# Substitutions in a minibinder against a sigma-70 factor

The target is a bacterial RNA polymerase sigma factor of the sigma-70 family.

Target sequence: MKNLHDYNLWASLKSGDSKAFSTLYKVYYPLLHNYGLKISNYNTQLTEDCLQDFFLYIYQHRENLANLDSIKPYLYVSFRRSLFRELKMASKKVDYDDKVNHFIDINFSAEDVMIQQEIDAFKQTSIVSLLNELPKRQKEVIYLKYYSDLTTDEIAQVLEINYQSTLNLIHKGIKKLRQNALLNELLKNII

Starting binder: HPKPGELTEEEREKADKALQRMIKTAERMMKEAPEDYKEYLGNKKFLKLLLDVVRPGTPKFYQD

Modelled complex:
Amino acid sequence: MKNLHDYNLWASLKSGDSKAFSTLYKVYYPLLHNYGLKISNYNTQLTEDCLQDFFLYIYQHRENLANLDSIKPYLYVSFRRSLFRELKMASKKVDYDDKVNHFIDINFSAEDVMIQQEIDAFKQTSIVSLLNELPKRQKEVIYLKYYSDLTTDEIAQVLEINYQSTLNLIHKGIKKLRQNALLNELLKNII
Amino acid sequence: HPKPGELTEEEREKADKALQRMIKTAERMMKEAPEDYKEYLGNKKFLKLLLDVVRPGTPKFYQD
């Protein structure tokens, strides 16, 4: 089971095995970096600084970290919290009343819609705009499901919402895309 | 009856097959390509999104 591999890798990290940390870093830094760029509106310096601090913390405190059965959702939820905190501070906006949902706005780009069949620049830009016009709750679950390759259970864990709400958000996003004329034109052309 | 601009059932079936072929091609290219060449391969993730767009979903019980 995937959880046994993660359990053993995490346990090795906690015991001080430097290869376990290198493996963790090599696998997850690129994934979290891309996710960080999407949610920070491509603020590369903020994203990389936050990631550097994030992995340094894991390394320095590895012996005292909680045991895990699954690494990926833990790293995503932890990094999401850290980066969201930094984004709030950088924006100089103050949330004086935390009744608002903590969903983060994802910003898709051209590389996210590339396929083997070449799409002209205008259509590519239009498809990117379509994805970015989705409500931000739907954008984030779509990104986590298809681009971060998280399961529905893992997405629910990362977003700190229940499983059924996660499913509903995924289905709403898919339904909006299914009804879009531009995307349907693209799909007809690949037939 | 589909809404204007939406795919017909036949078009959805054809798109499903085309997308599956494109995904298999992307997977084969990634396995066969040298490591430094892999950065030029298409984005399989978007193809998988499109596959779910063309398939009739099962609301509330959808699983990964």
């Amino acid at each position: 089971m995937k959880n046994l591999h993660d359990y053993n890798l995490w346990a090795s990290l906690k015991s001080g095995d430097s290869k376990a940390f290198s493996t963790l870093y090599k696998v997850y830094y690129p994934l979290l970096h891309n996710y960080g760029l999407k949610i920070s509106n491509y603020n590369t310096q903020l994203t990389e600084d936050c990631l550097q601090d994030f992995f340094l913390y894991i390394y320095q405190h590895r012996e005292n970290l909680a045991n895990l059965d699954s690494i990926k959702p833990y790293l995503y939820v932890s990094f999401r919290r850290s980066l969201f905190r930094e984004l709030k501070m950088a924006s100089k906006k103050v949330d004086y009343d935390d009744k608002v949902n903590h969903f983060i706005d994802i910003n898709f780009s051209a590389e996210d819609v590339m396929i083997q069949q070449e799409i002209d620049a205008f259509k590519q830009t239009s498809i990117v705009s379509l994805l970015n016009e989705l409500p931000k709750r739907q954008k984030e679950v779509i990104y986590l499901k298809y681009y971060s390759d998280l399961t529905t259970d893992e997405i629910a864990q990362v977003l700190e919402i229940n499983y059924q709400s996660t499913l509903n958000l995924i289905h709403k996003g898919i339904k909006k895309l299914r009804q879009n004329a531009l995307l349907n034109e693209l799909l007809k052309n690949i037939i | 009856h589909p809404k204007p601009g939406e795919l017909t059932e036949e078009e959805r079936e054809k798109a499903d097959k085309a997308l599956q072929r494109m995904i298999k091609t992307a997977e084969r290219m990634m396995k066969e390509a040298p490591e430094d060449y892999k950065e030029y391969l298409g984005n399989k993730k978007f193809l998988k999104l499109l596959l779910d767009v063309v398939r009739p979903g099962t609301p509330k019980f959808y699983q990964d």

Every structure and binding outcome here comes from prediction, not measurement.

## 1. E6R

The template, meaning the best design so far, is initially the starting binder. Its loop residue E6 grazes target R178, Q179, N184 and K188. How does E6R look for binding?

Result: Unremarkable, with predicted binding about unchanged, so the template stays. R6 only skims target Q179, N184 and K188, probably too lightly for charge reversal to matter.

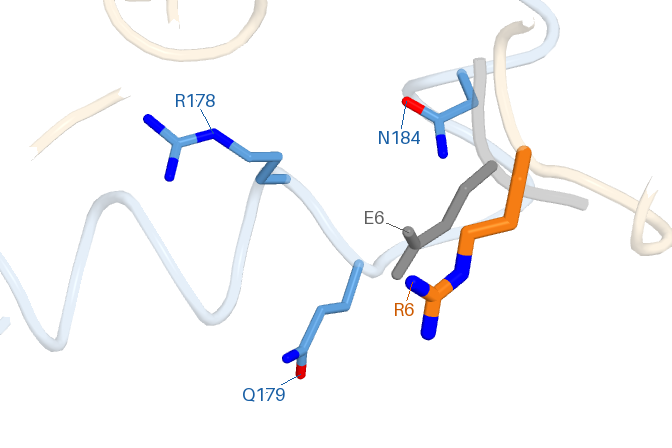
E6R, with the old side chain gray, the new one orange, and target R178, Q179 and N184 blue. Each close-up shows one of several predicted models, with close polar atoms joined by dashes; the text goes by what most predictions agree on, which may be fewer bonds.

## 2. A15S

Binder A15, in helix 1, lightly touches target L187 and I191. Will the target be bound less tightly after A15S?

Result: Yes, far less tightly in the prediction, and A15 stays. No reliable pose emerges. Serine may weaken the helix or bring a hydroxyl into nonpolar surroundings.

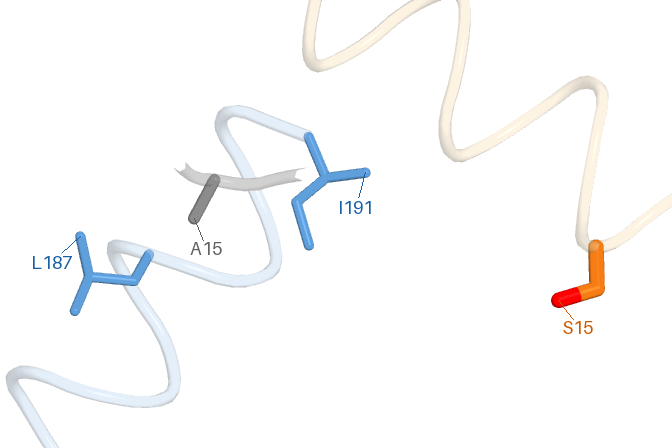
A15S laid onto the template's pose, with target L187 and I191.

## 3. L19A

Binder L19, in helix 1, rests against target I190. Consider L19A. Does it raise, lower or preserve binding?

Result: It lowers predicted binding sharply and is discarded. The binder shifts, bringing A19 against target Y59 and separating binder E11 from target K188 and I191. Hydrophobic bulk here may hold the helix in place.

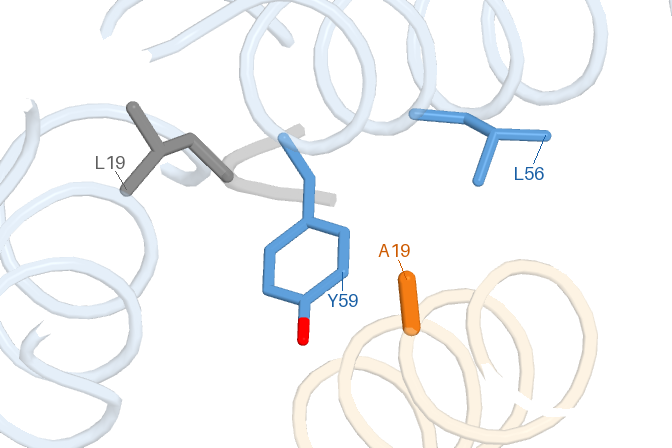
L19A in the mutant's pose, with target L56 and Y59.

## 4. L7Q

Binder loop residue L7 lies against target N184, L187 and K188. How does L7Q affect the thermodynamic favourability of binding?

Result: Predicted favourability goes down steeply, so L7 stays. Q7 only brushes those residues, the pose moves, and binder L19 leaves target I190. A polar amide probably replaces leucine's packing poorly.

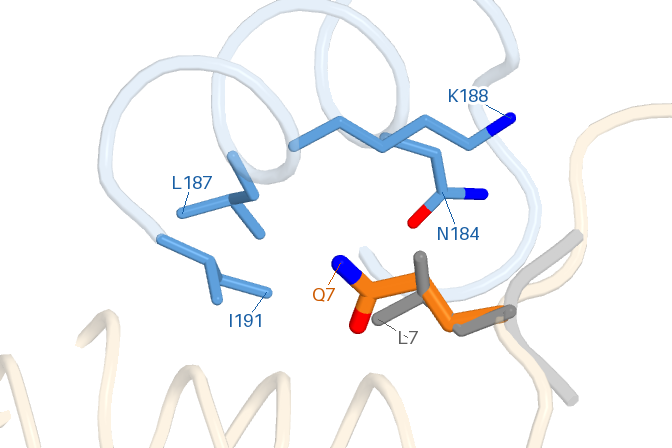
L7Q with target N184, L187, K188 and I191.

## 5. L49F

Binder L49, in helix 2, nestles among target I142, Y146 and L177. Does the L49F mutant retain less affinity than the template?

Result: Yes, it is predicted to retain far less and is rejected. No dependable pose is found. The rigid ring may be too large for this hydrophobic pocket.

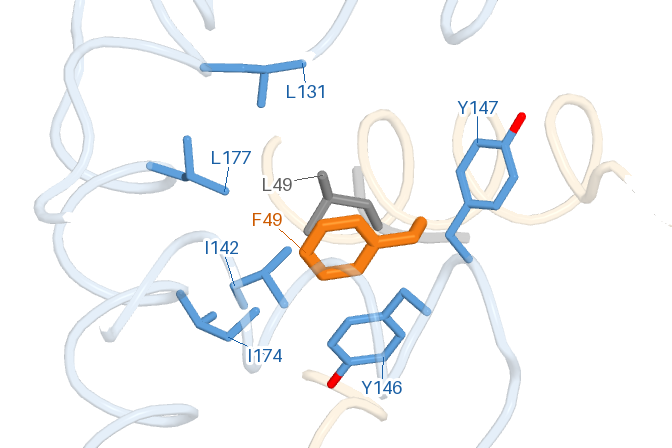
L49F with target L131, I142, Y146, Y147, I174 and L177.

## 6. F46M

Binder F46, in helix 2, contacts target V113, I115 and I127. Which label fits F46M: beneficial, detrimental or neutral?

Result: Neutral for predicted binding, leaving the template unchanged. M46 keeps target V113 and I115 but loses I127. Methionine's flexible, nonpolar chain seems an adequate substitute.

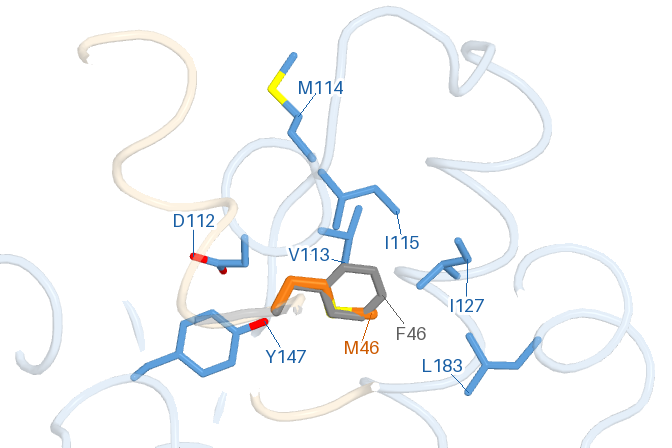
F46M with target residues including V113, I115 and I127.

## 7. P59Y

Binder loop residue P59 just reaches target H171. How does P59Y look for binding?

Result: Unremarkable, with modelled binding much the same, and P59 stays. Binder F61 gains contact with target K145, but Y59 finds no lasting partner, which may explain the lack of benefit.

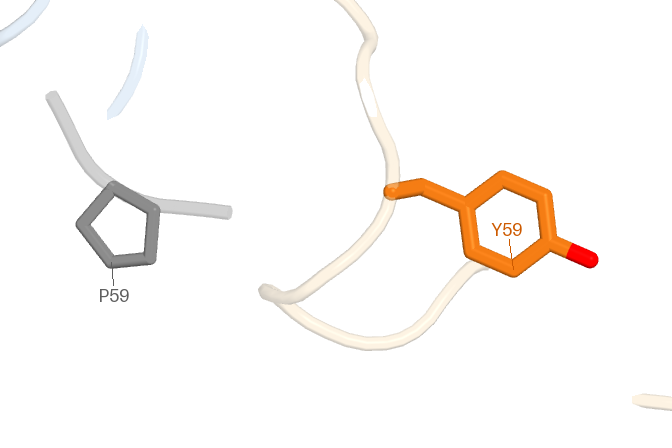
P59Y in the mutant's pose, with no target residue close enough to draw.

## 8. P56Y

Binder loop residue P56 makes glancing contact with target R178. Will the target be bound less tightly after P56Y?

Result: No, it is predicted to be bound more tightly, and this mutant becomes the template. Y56 lies against target H171, I174, K175 and R178, with a backbone hydrogen bond to R178. Binder V53 gains target I174 and L183, while nearby backbone hydrogen bonds rearrange. The ring probably helps by covering surface that proline leaves open.

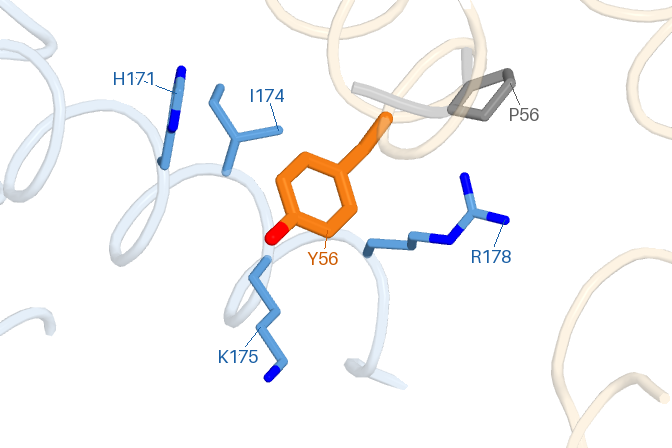
P56Y with target H171, I174, K175 and R178.

## 9. R12W

Binder R12, in helix 1, touches target R178, placing like charges together. Consider R12W. Does it raise, lower or preserve binding?

Result: It roughly preserves predicted binding and is not adopted. W12 contacts target R178 and L187, while binder L7 loses L187. That loss may offset any relief from repulsion.

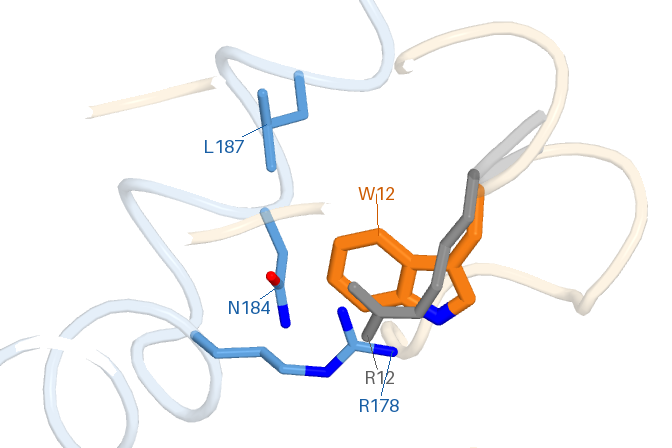
R12W with target R178, N184 and L187.

## 10. Y56F

Binder loop residue Y56 covers target H171, I174, K175 and R178. How does Y56F affect the thermodynamic favourability of binding?

Result: Computed favourability is essentially unaffected, and Y56 stays. F56 keeps the same partners, although binder V53 and V54 lose backbone hydrogen bonds to target R178. The hydroxyl appears dispensable.

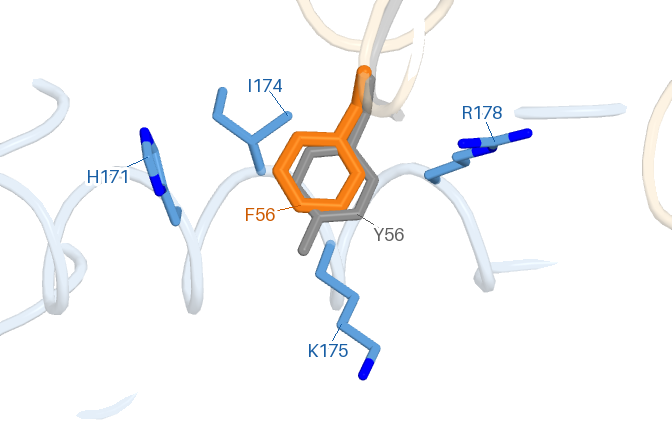
Y56F with target H171, I174, K175 and R178.

## 11. F46D

Binder F46 now sits against target V113, I115, I127 and L186. Does the F46D mutant retain less affinity than the template?

Result: Yes, far less by prediction, so F46 stays. The mutant cannot be placed with confidence. Burying a carboxylate among these hydrophobic side chains would probably cost its hydration with little in return.

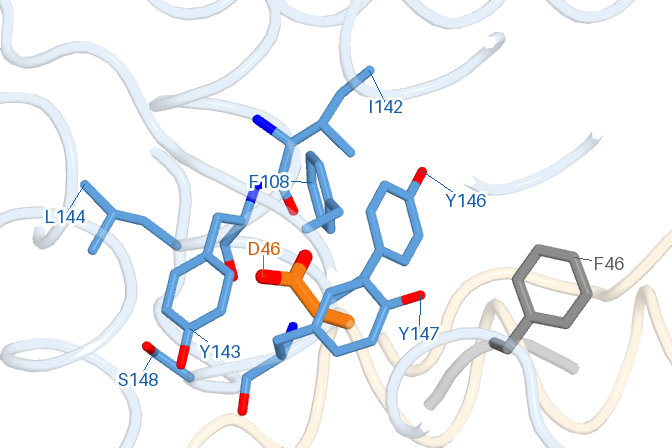
F46D laid onto the template's pose, with target residues including F108, Y146 and Y147.

## 12. N43I

Binder N43, in helix 2, touches target M114 and I115. Which label fits N43I: beneficial, detrimental or neutral?

Result: Beneficial for predicted binding, and N43I joins P56Y in the template. I43 keeps both partners and adds target Q116, which binder M22 releases. Binder Y40 gains a hydrogen bond to target Q117. Isoleucine likely suits the nonpolar neighbours better than an amide does.

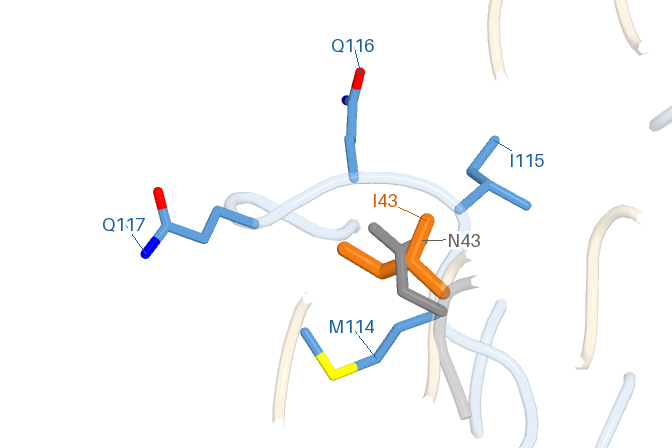
N43I with target M114, I115, Q116 and Q117.

## 13. F46L

In this template, binder F46 meets target D112, V113, I115, I127 and L186. How does F46L look for binding?

Result: Poor; predicted binding deteriorates, and F46 stays. L46 keeps only target V113 and I115, and binder Y40 loses target Q117. Leucine may lack the reach or shape for this patch. Methionine is tolerated with the same two partners in an earlier template, so those contacts alone do not explain the drop.

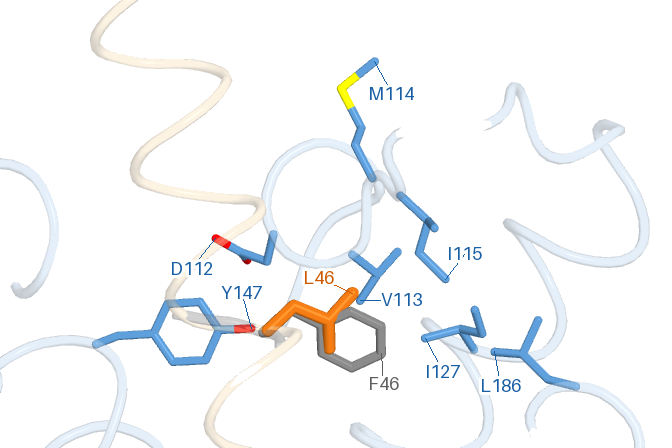
F46L with target residues including V113, I115, I127 and L186.

## 14. K14A

Binder K14, in helix 1, leans on target I191. Will the target be bound less tightly after K14A?

Result: No, about equally tightly in the model, and the template stands. A14 still touches target I191, suggesting that lysine's length and charge add little.

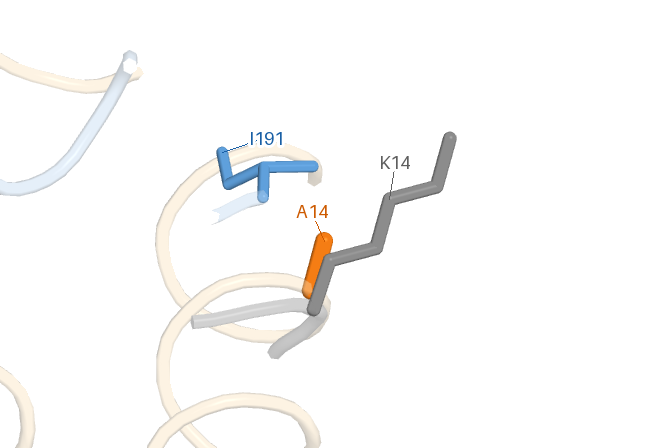
K14A with target I191.

## 15. A15L

Binder A15 has only faint contact with target L187 and I191. Consider A15L. Does it raise, lower or preserve binding?

Result: It approximately preserves computed binding and is not carried forward. L15 presses against target L187, I190 and I191, but binder L7 loses L187, and binder L19 and M22 lose I190. The added bulk seems merely to redistribute packing.

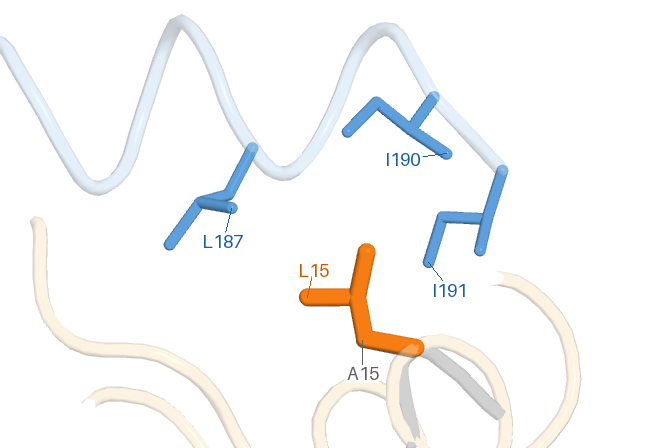
A15L with target L187, I190 and I191.

## 16. E11K

Binder E11, in helix 1, contacts target I191. How does E11K affect the thermodynamic favourability of binding?

Result: Predicted favourability is about the same, so E11 stays. K11 also contacts target I191, probably through the hydrocarbon stretch that both side chains offer.

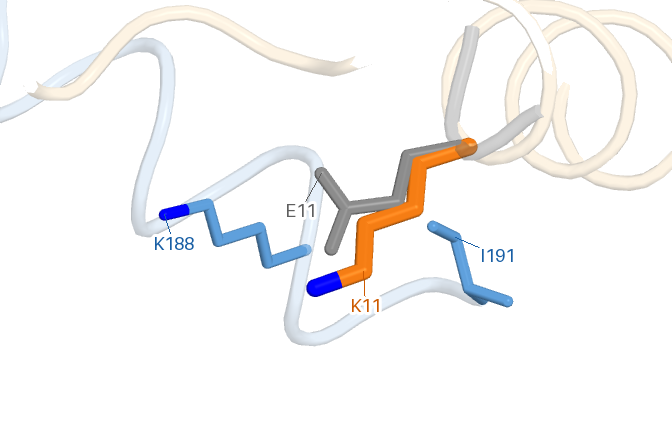
E11K with target K188 and I191.

## 17. L19I

Binder L19 still rests on target I190. Does the L19I mutant retain less affinity than the template?

Result: No, it is expected to retain about the same, and L19 stays. I19 only grazes target L187 and I190. Given alanine's large penalty, hydrophobic bulk may matter more here than close contact with target I190.

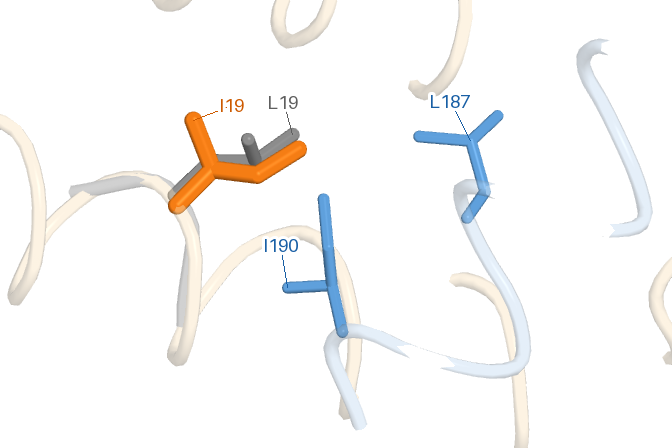
L19I with target L187 and I190.

## What this target wants from a binder

The best design carries the substitutions N43I and P56Y and is predicted to bind far better than the starting binder, with a confidently modelled interface.

Final binder: HPKPGELTEEEREKADKALQRMIKTAERMMKEAPEDYKEYLGIKKFLKLLLDVVRYGTPKFYQD

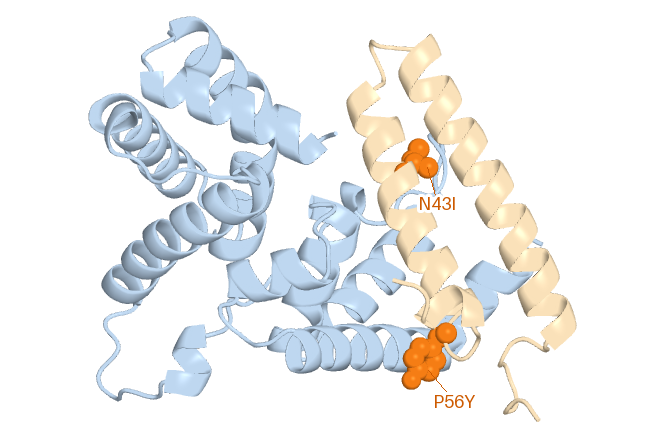
The final complex, with the target pale blue, the binder pale orange, and the side chains from N43I and P56Y as orange spheres.

The predictions favour a closely fitted hydrophobic face on binder helix 2. Position 43 prefers isoleucine to asparagine beside target M114 and I115. Position 46 suits phenylalanine against target V113, I115 and I127, with methionine tolerated in the starting design. Position 49 suits leucine among target I142, Y146 and L177. In the following loop, they favour tyrosine or phenylalanine at binder position 56, covering target H171, I174, K175 and R178.

Near the target's C-terminus, they favour leucine at binder position 7, alanine or leucine at 15, and leucine or isoleucine at 19. The charge changes tried at binder positions 6, 11, 12 and 14 make little difference.

The predictions argue against polar replacements at binder positions 7 and 15, shrinking 19 to alanine, aspartate or leucine at 46, and enlarging 49 to phenylalanine. Extra bulk appears most useful where it covers fresh target surface without displacing the binder's existing packing.